# Designing a nanobody against a CRM domain protein

The target is a CRM domain-containing protein from Verrucomicrobiota, possibly just one domain of it. The site consists mainly of two helices and their adjoining loops.

Target sequence: MTLSGKDRGKIKSVLKTRKVDLKLGKKGLSSNFLDEAKKVISVDKMIKVSLDADKRKRKEQTQAFAQTLGLSHISTVGRTASFCQVDEF

Starting nanobody: QVQLQESGGGLVQAGGSLRLSCVASGRTFGLKNMVWFRQAPGKERKFVAAIRDPDAAYAESVKGRFTISRDNAKNTVHLQMNSLKPEDTAVYYCHSFNVRTLDEYWGKGTQVTVSS

Predicted structure:
Amino acid sequence: MTLSGKDRGKIKSVLKTRKVDLKLGKKGLSSNFLDEAKKVISVDKMIKVSLDADKRKRKEQTQAFAQTLGLSHISTVGRTASFCQVDEF
Amino acid sequence: QVQLQESGGGLVQAGGSLRLSCVASGRTFGLKNMVWFRQAPGKERKFVAAIRDPDAAYAESVKGRFTISRDNAKNTVHLQMNSLKPEDTAVYYCHSFNVRTLDEYWGKGTQVTVSS
Repeated sequence: MTLSGKDRGKIKSVLKTRKVDLKLGKKGLSSNFLDEAKKVISVDKMIKVSLDADKRKRKEQTQAFAQTLGLSHISTVGRTASFCQVDEF
Repeated sequence: QVQLQESGGGLVQAGGSLRLSCVASGRTFGLKNMVWFRQAPGKERKFVAAIRDPDAAYAESVKGRFTISRDNAKNTVHLQMNSLKPEDTAVYYCHSFNVRTLDEYWGKGTQVTVSS
């Protein structure tokens, strides 16, 4: 699903004030981490995740996280990536 | 519902290759993302690779060695594993999570053993 510029701006605004829900640690995308992410998404339909300090690793983590959970990546600011449920738009 | 069945595991020497398959059956409508996890003895299951057409993602430890692919006509996902190492030894699981319905599907796993 392709989001319009207005829709993306609105979603980014909502996510901007949201606190980080989870921090991706050195264990990576383990089933335990993903289970916690699924709990957040089940309630809020969106999630904010703190990622690795290394920019290259952050890009890879963002793609893997979004694809594993079927989410849309909305934005990354510093080490923090925001995602939402695609089919909700 | 949906059943996921993995195949293609086995014993292989380090440096070798294996190709895993995961066949989805049942009500497969809406299975958009397919994921491989693996679980070494005494460890939790960890992400290996995911595909949601046209994009694929990989764990750092397998990038460049493993390739995930999908045959939508056969409802099958493959994991081509090259340059295998003993640390790749694990049970490999096929997984899909529907973020809209919150349904989770797991296969029963296929053992991959890489000997030195």

Every structure and effect on binding here is a computational prediction, presumably a reasonable guess, and none has been measured. Numbering runs sequentially along each chain and follows no antibody scheme. Mutations are always in the binder, and each mutant is compared with the parent, the best design so far.

1. Binder V35 in CDR1 rests against target T68, while I51 in CDR2 grazes target Q67. What do V35->I and I51->V do? Predicted affinity decreases sharply, and no reliable binding pose emerges. The larger isoleucine may crowd target T68, but neither mutation can be blamed separately.

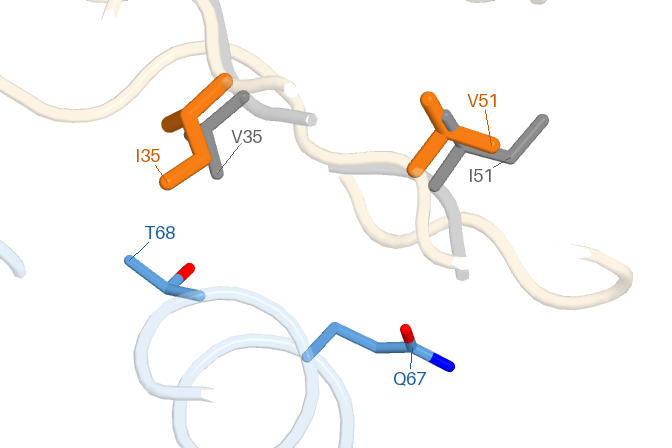
V35->I and I51->V beside target Q67 and T68, with old side chains in gray, new ones in orange and target residues in blue. In every panel, a dashed line is a polar contact in that particular model; the text follows the consensus of the predictions, so the two can differ.

2. Binder R52 in CDR2 lies against target Q67 and G70 and hydrogen-bonds to Q67 and the backbones of G70 and L71. Binder V99 in CDR3 touches target Q85. How do R52->K and V99->A fare? The modelled interaction is about as strong as before. Alanine keeps its contact, while lysine only brushes target Q67, L71 and D87, suggesting that arginine's hydrogen bonds are dispensable.

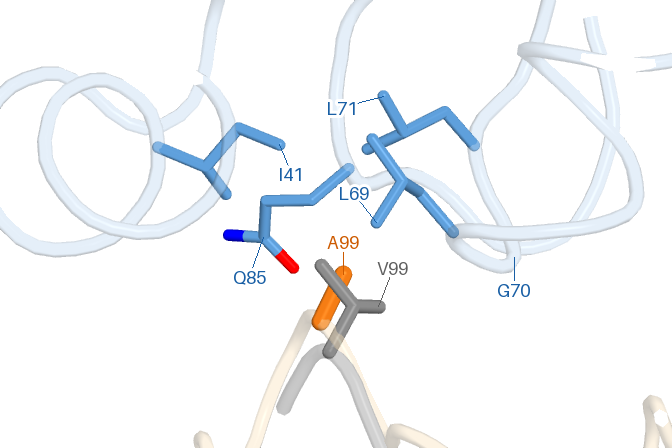
V99->A with target I41, L69, G70, L71 and Q85.

3. What if that same R52 changes by R52->M, together with A56->T in CDR2, where the backbone hydrogen-bonds to target Q63? Predicted affinity increases, and this mutant becomes the parent. M52 keeps the packing and backbone bond with target Q67, T56 keeps its backbone bond, and binder K32 now packs against target E88. Methionine may cover Q67 without the cost of burying a charge, though threonine could also contribute.

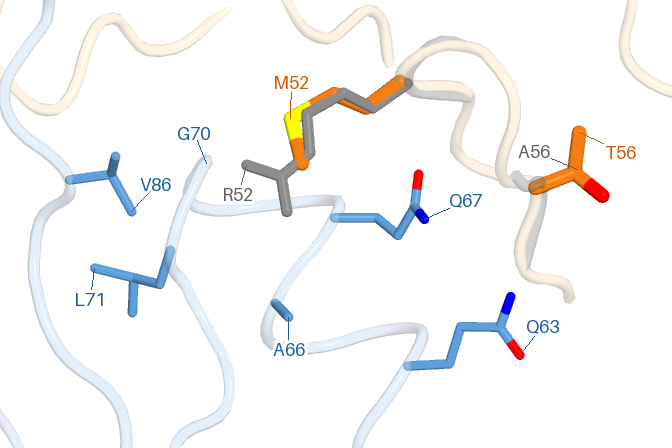
R52->M and A56->T with target Q63, Q67, G70 and L71.

4. Binder D55 in CDR2 skims target Q63 and Q67, and L102 in CDR3 leans on target S42. What follows from D55->E and L102->G? The pair is expected to hurt. Glutamate remains peripheral, glycine makes no lasting contact, and binder M52 loses its backbone bond to target Q67. Removing leucine plausibly costs packing and loosens the loop.

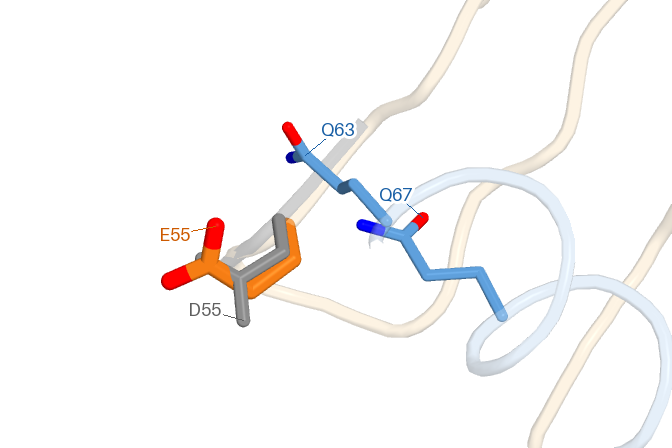
D55->E beside target Q63 and Q67.

5. With binder T56 bonded to target Q63 and L102 touching target S42, what comes of T56->P and L102->I? The modelled interaction gets much weaker. Isoleucine still reaches S42, but proline has no stable contact. Binder N33 also loses its bonds to the target backbone, and E104 its packing on target K38. Proline, rigid and lacking a backbone NH, may distort CDR2.

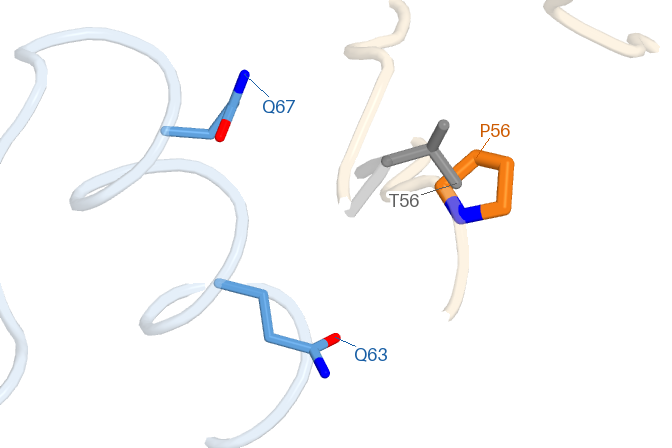
T56->P beside target Q63 and Q67.

6. In CDR2, A50 lightly contacts target Q67 and T68, as D55 does target Q63 and Q67. How does the parent respond to A50->L and D55->N? The change is computed to be highly unfavorable, and the binder can no longer be placed with confidence. One possibility is that leucine needs more room than position 50 offers.

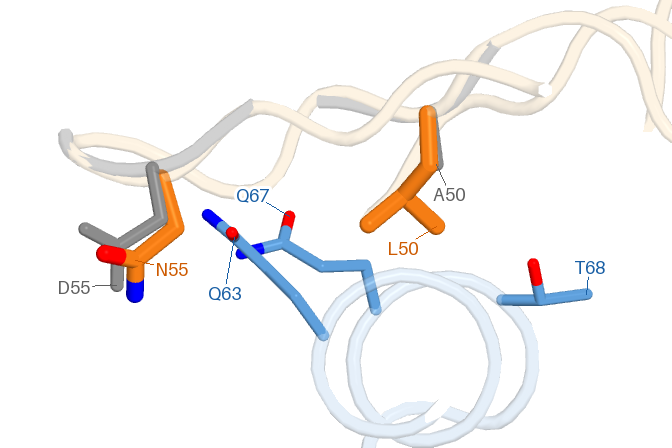
A50->L and D55->N overlaid on the parent's pose, with target Q63, Q67 and T68.

7. Binder F97 in CDR3 sits against target K38 and L69, while I51 hardly reaches target Q67. What about I51->F and F97->Y? Predicted affinity is essentially unchanged. Both positions keep their contacts, although binder K32 and E104 lose packing and M52 loses its backbone bond. Tyrosine's ring appears to substitute adequately for phenylalanine's.

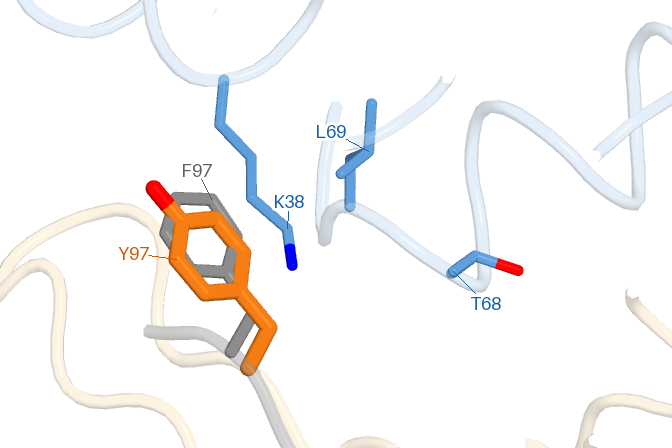
F97->Y with target K38, T68 and L69.

8. Binder K32 in CDR1 forms a salt bridge with target E88, and F97 covers target K38 and L69. What is the effect of K32->H and F97->E? Predicted affinity decreases greatly, with no dependable pose to inspect. Mostly neutral histidine probably gives up the salt bridge, and glutamate likely suits the leucine surface poorly despite the nearby lysine.

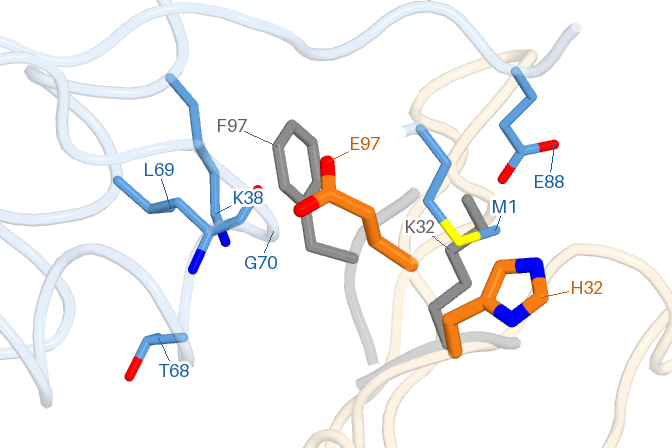
K32->H and F97->E overlaid on the parent's pose, with target K38, L69 and E88.

9. Suppose F97->M replaces the ring on target K38 and L69, while D55->E lengthens the side chain near target Q63 and Q67. What happens? The modelled interaction gets far weaker. Methionine keeps both neighbors, and new backbone bonds link E55 to target Q67 and binder V99 and R100 to target Q85, while binder K32, M52 and V99 each lose a contact. These exchanges do not clearly explain the drop, though a flat ring may pack better than flexible methionine.

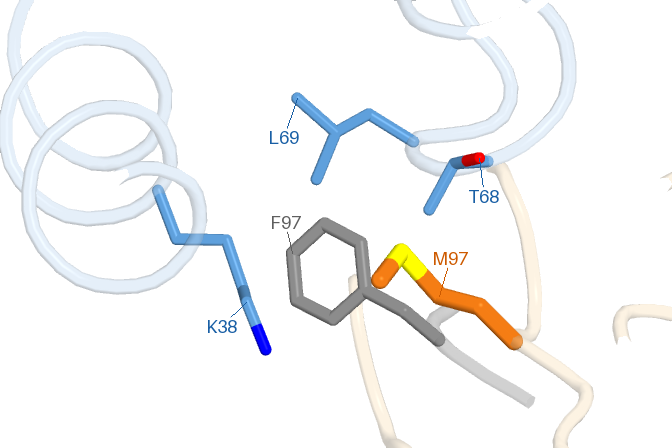
F97->M with target K38, T68 and L69.

10. Binder N33 in CDR1 hydrogen-bonds to the backbones of target Q67 and T68, residues that binder A50 just brushes. Where do N33->D and A50->I lead? They are expected to hurt badly, and the pose becomes uncertain. Aspartate cannot donate hydrogen bonds as asparagine does, and isoleucine may crowd the helix, so either could be responsible.

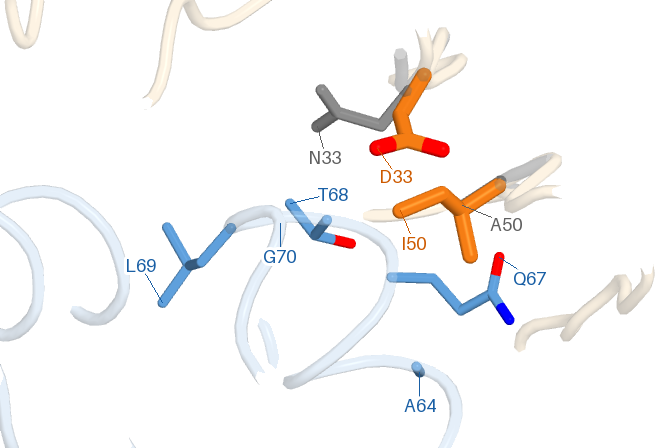
N33->D and A50->I overlaid on the parent's pose, with target A64, Q67 and T68.

11. Binder A57 in CDR2 nestles against target Q63 and A64. How does A57->V fare alongside F97->Y, at the contact with target K38 and L69? Predicted affinity decreases. Both keep their neighbors, and valine also reaches target Q67. The losses elsewhere match those of mutant 7, which tolerated tyrosine, so valine's branched bulk is the likelier cause.

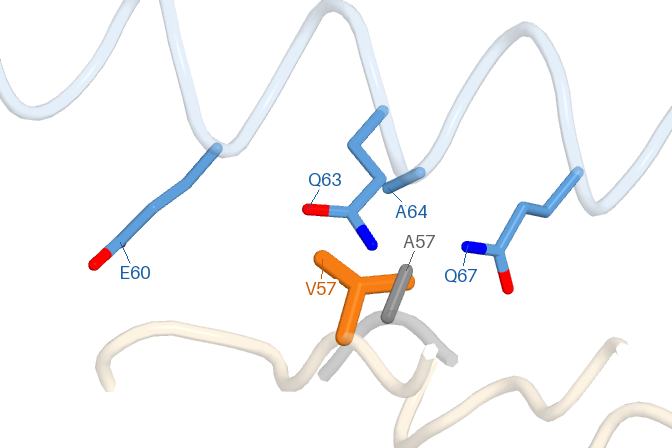
A57->V with target E60, Q63, A64 and Q67.

12. What results from N33->S and D55->S, given that N33 bonds to the backbones of target Q67 and T68 and D55 makes only glancing contact? The modelled interaction holds roughly steady. S33 retains only the bond to target Q67, S55 grazes that residue, and binder K32 stops packing against target E88. A smaller hydrogen-bond donor seems sufficient at 33.

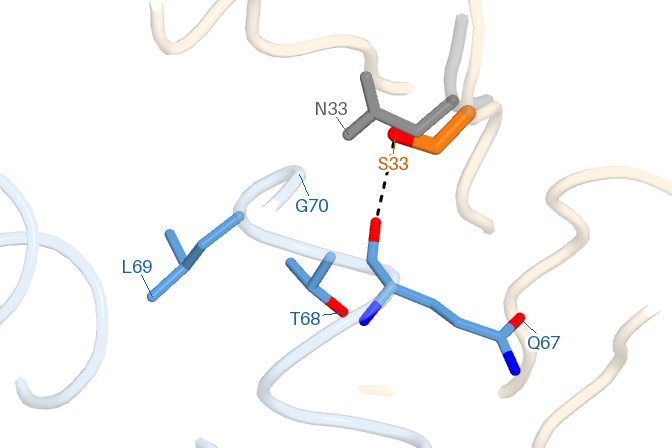
N33->S with target Q67, T68, L69 and G70.

13. Binder A57 touches target Q63 and A64, while E104 in CDR3 packs and forms a salt bridge with target K38, near the like-charged target D35. What do A57->S and E104->D bring? The modelled interaction gets stronger, making this mutant the new parent. Serine keeps the packing and adds side-chain and backbone hydrogen bonds to target Q67, which also bonds to the backbone of binder D55 in place of M52. D104 keeps the salt bridge and stays near target D35. The new bonds plausibly explain the gain, although serine's effect is not isolated.

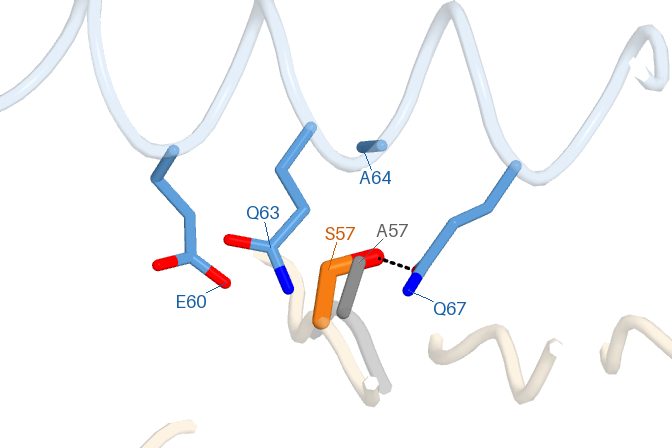
A57->S with target E60, Q63, A64 and Q67.

14. Binder A50 scarcely meets target Q67 and T68, and F97 still lies on target K38 and L69. How do A50->Q and F97->Y compare with the parent? They are computed to be unfavorable. Tyrosine keeps its contacts and glutamine packs and bonds with target Q67, but nearby hydrogen bonds rearrange, and binder F37 and S57 lose packing on target T68 and Q63, respectively. Since tyrosine is tolerated in mutant 7, bulk at 50 is the main suspect.

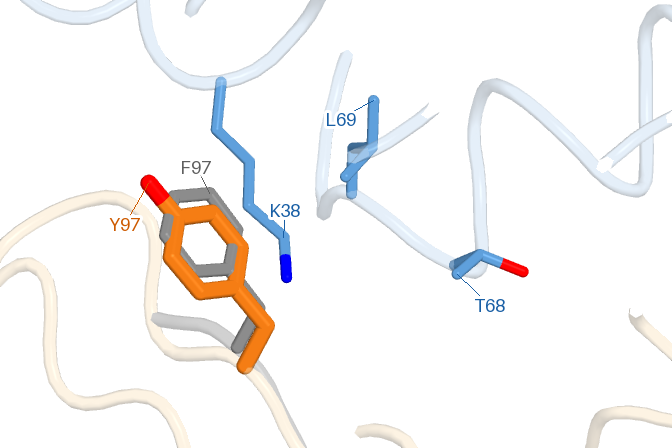
F97->Y with target K38, T68 and L69.

15. Binder S57 hydrogen-bonds to target Q67, and V99 rests on target Q85. What happens with S57->D and V99->N? Predicted affinity decreases steeply. Aspartate keeps its packing but loses the Q67 bonds, whereas asparagine bonds to target Q85 and the backbones of target L69 and G70. The lost bonds and a negative charge near target E60 may outweigh those additions.

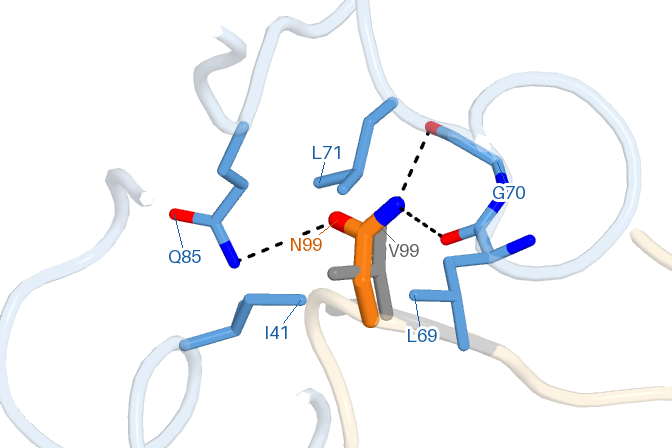
V99->N with target I41, L69, G70, L71 and Q85.

16. In CDR3, V99 contacts target Q85 and D103 has no persistent target partner. What do V99->P and D103->S do? The pair is computed to be about neutral, so the parent stays. Proline spreads across target L69, G70, L71 and Q85, serine remains free, and contacts elsewhere are both gained and lost. Extra packing at 99 apparently adds little.

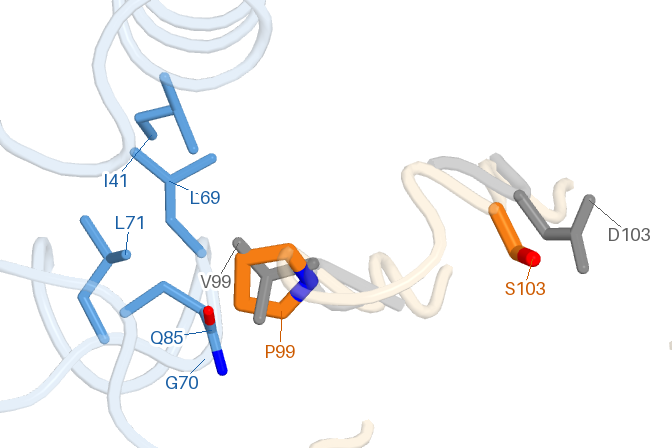
V99->P and D103->S with target I41, L69, G70, L71 and Q85.

The best design is mutant 13, which carries R52->M, A56->T, A57->S and E104->D. Its modelled interaction is much stronger than the starting nanobody's, and its interface is predicted with confidence.

Final sequence: QVQLQESGGGLVQAGGSLRLSCVASGRTFGLKNMVWFRQAPGKERKFVAAIMDPDTSYAESVKGRFTISRDNAKNTVHLQMNSLKPEDTAVYYCHSFNVRTLDDYWGKGTQVTVSS

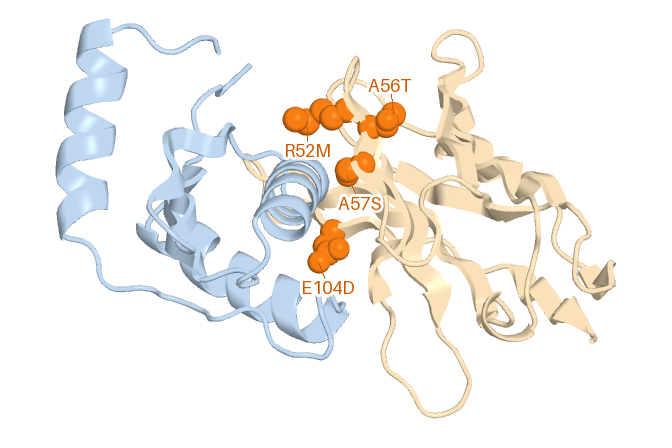
The final complex, with the target in pale blue, the binder in pale orange and the mutated side chains as orange spheres.

The predictions favor a binder that fits closely along the target helix from Q63 to L69. That means a small, neutral hydrogen-bonding residue such as serine at binder position 57, alanine at 50, a donor such as asparagine or serine at 33, and methionine at 52 paired with threonine at 56. Around target K38, they favor an aromatic ring at binder 97 and an acid at 104, with H95 supplying a hydrogen bond and L102 covering target S42. Binder position 99 appears to accept valine, alanine or proline.

The binder's framework also carries the modelled interface, though no mutant tests it. F37 and F47 supply aromatic packing, E44 and K63 form salt bridges with target K27 and E60, and the backbones of R45 and F47 pair with target S31 and L29.

Because all mutations come in pairs, what to avoid is inferred. The predictions argue against added bulk at binder positions 35 and 50, proline at 56, valine or aspartate at 57, aspartate at 33, glycine at 102, and loss of the ring at 97.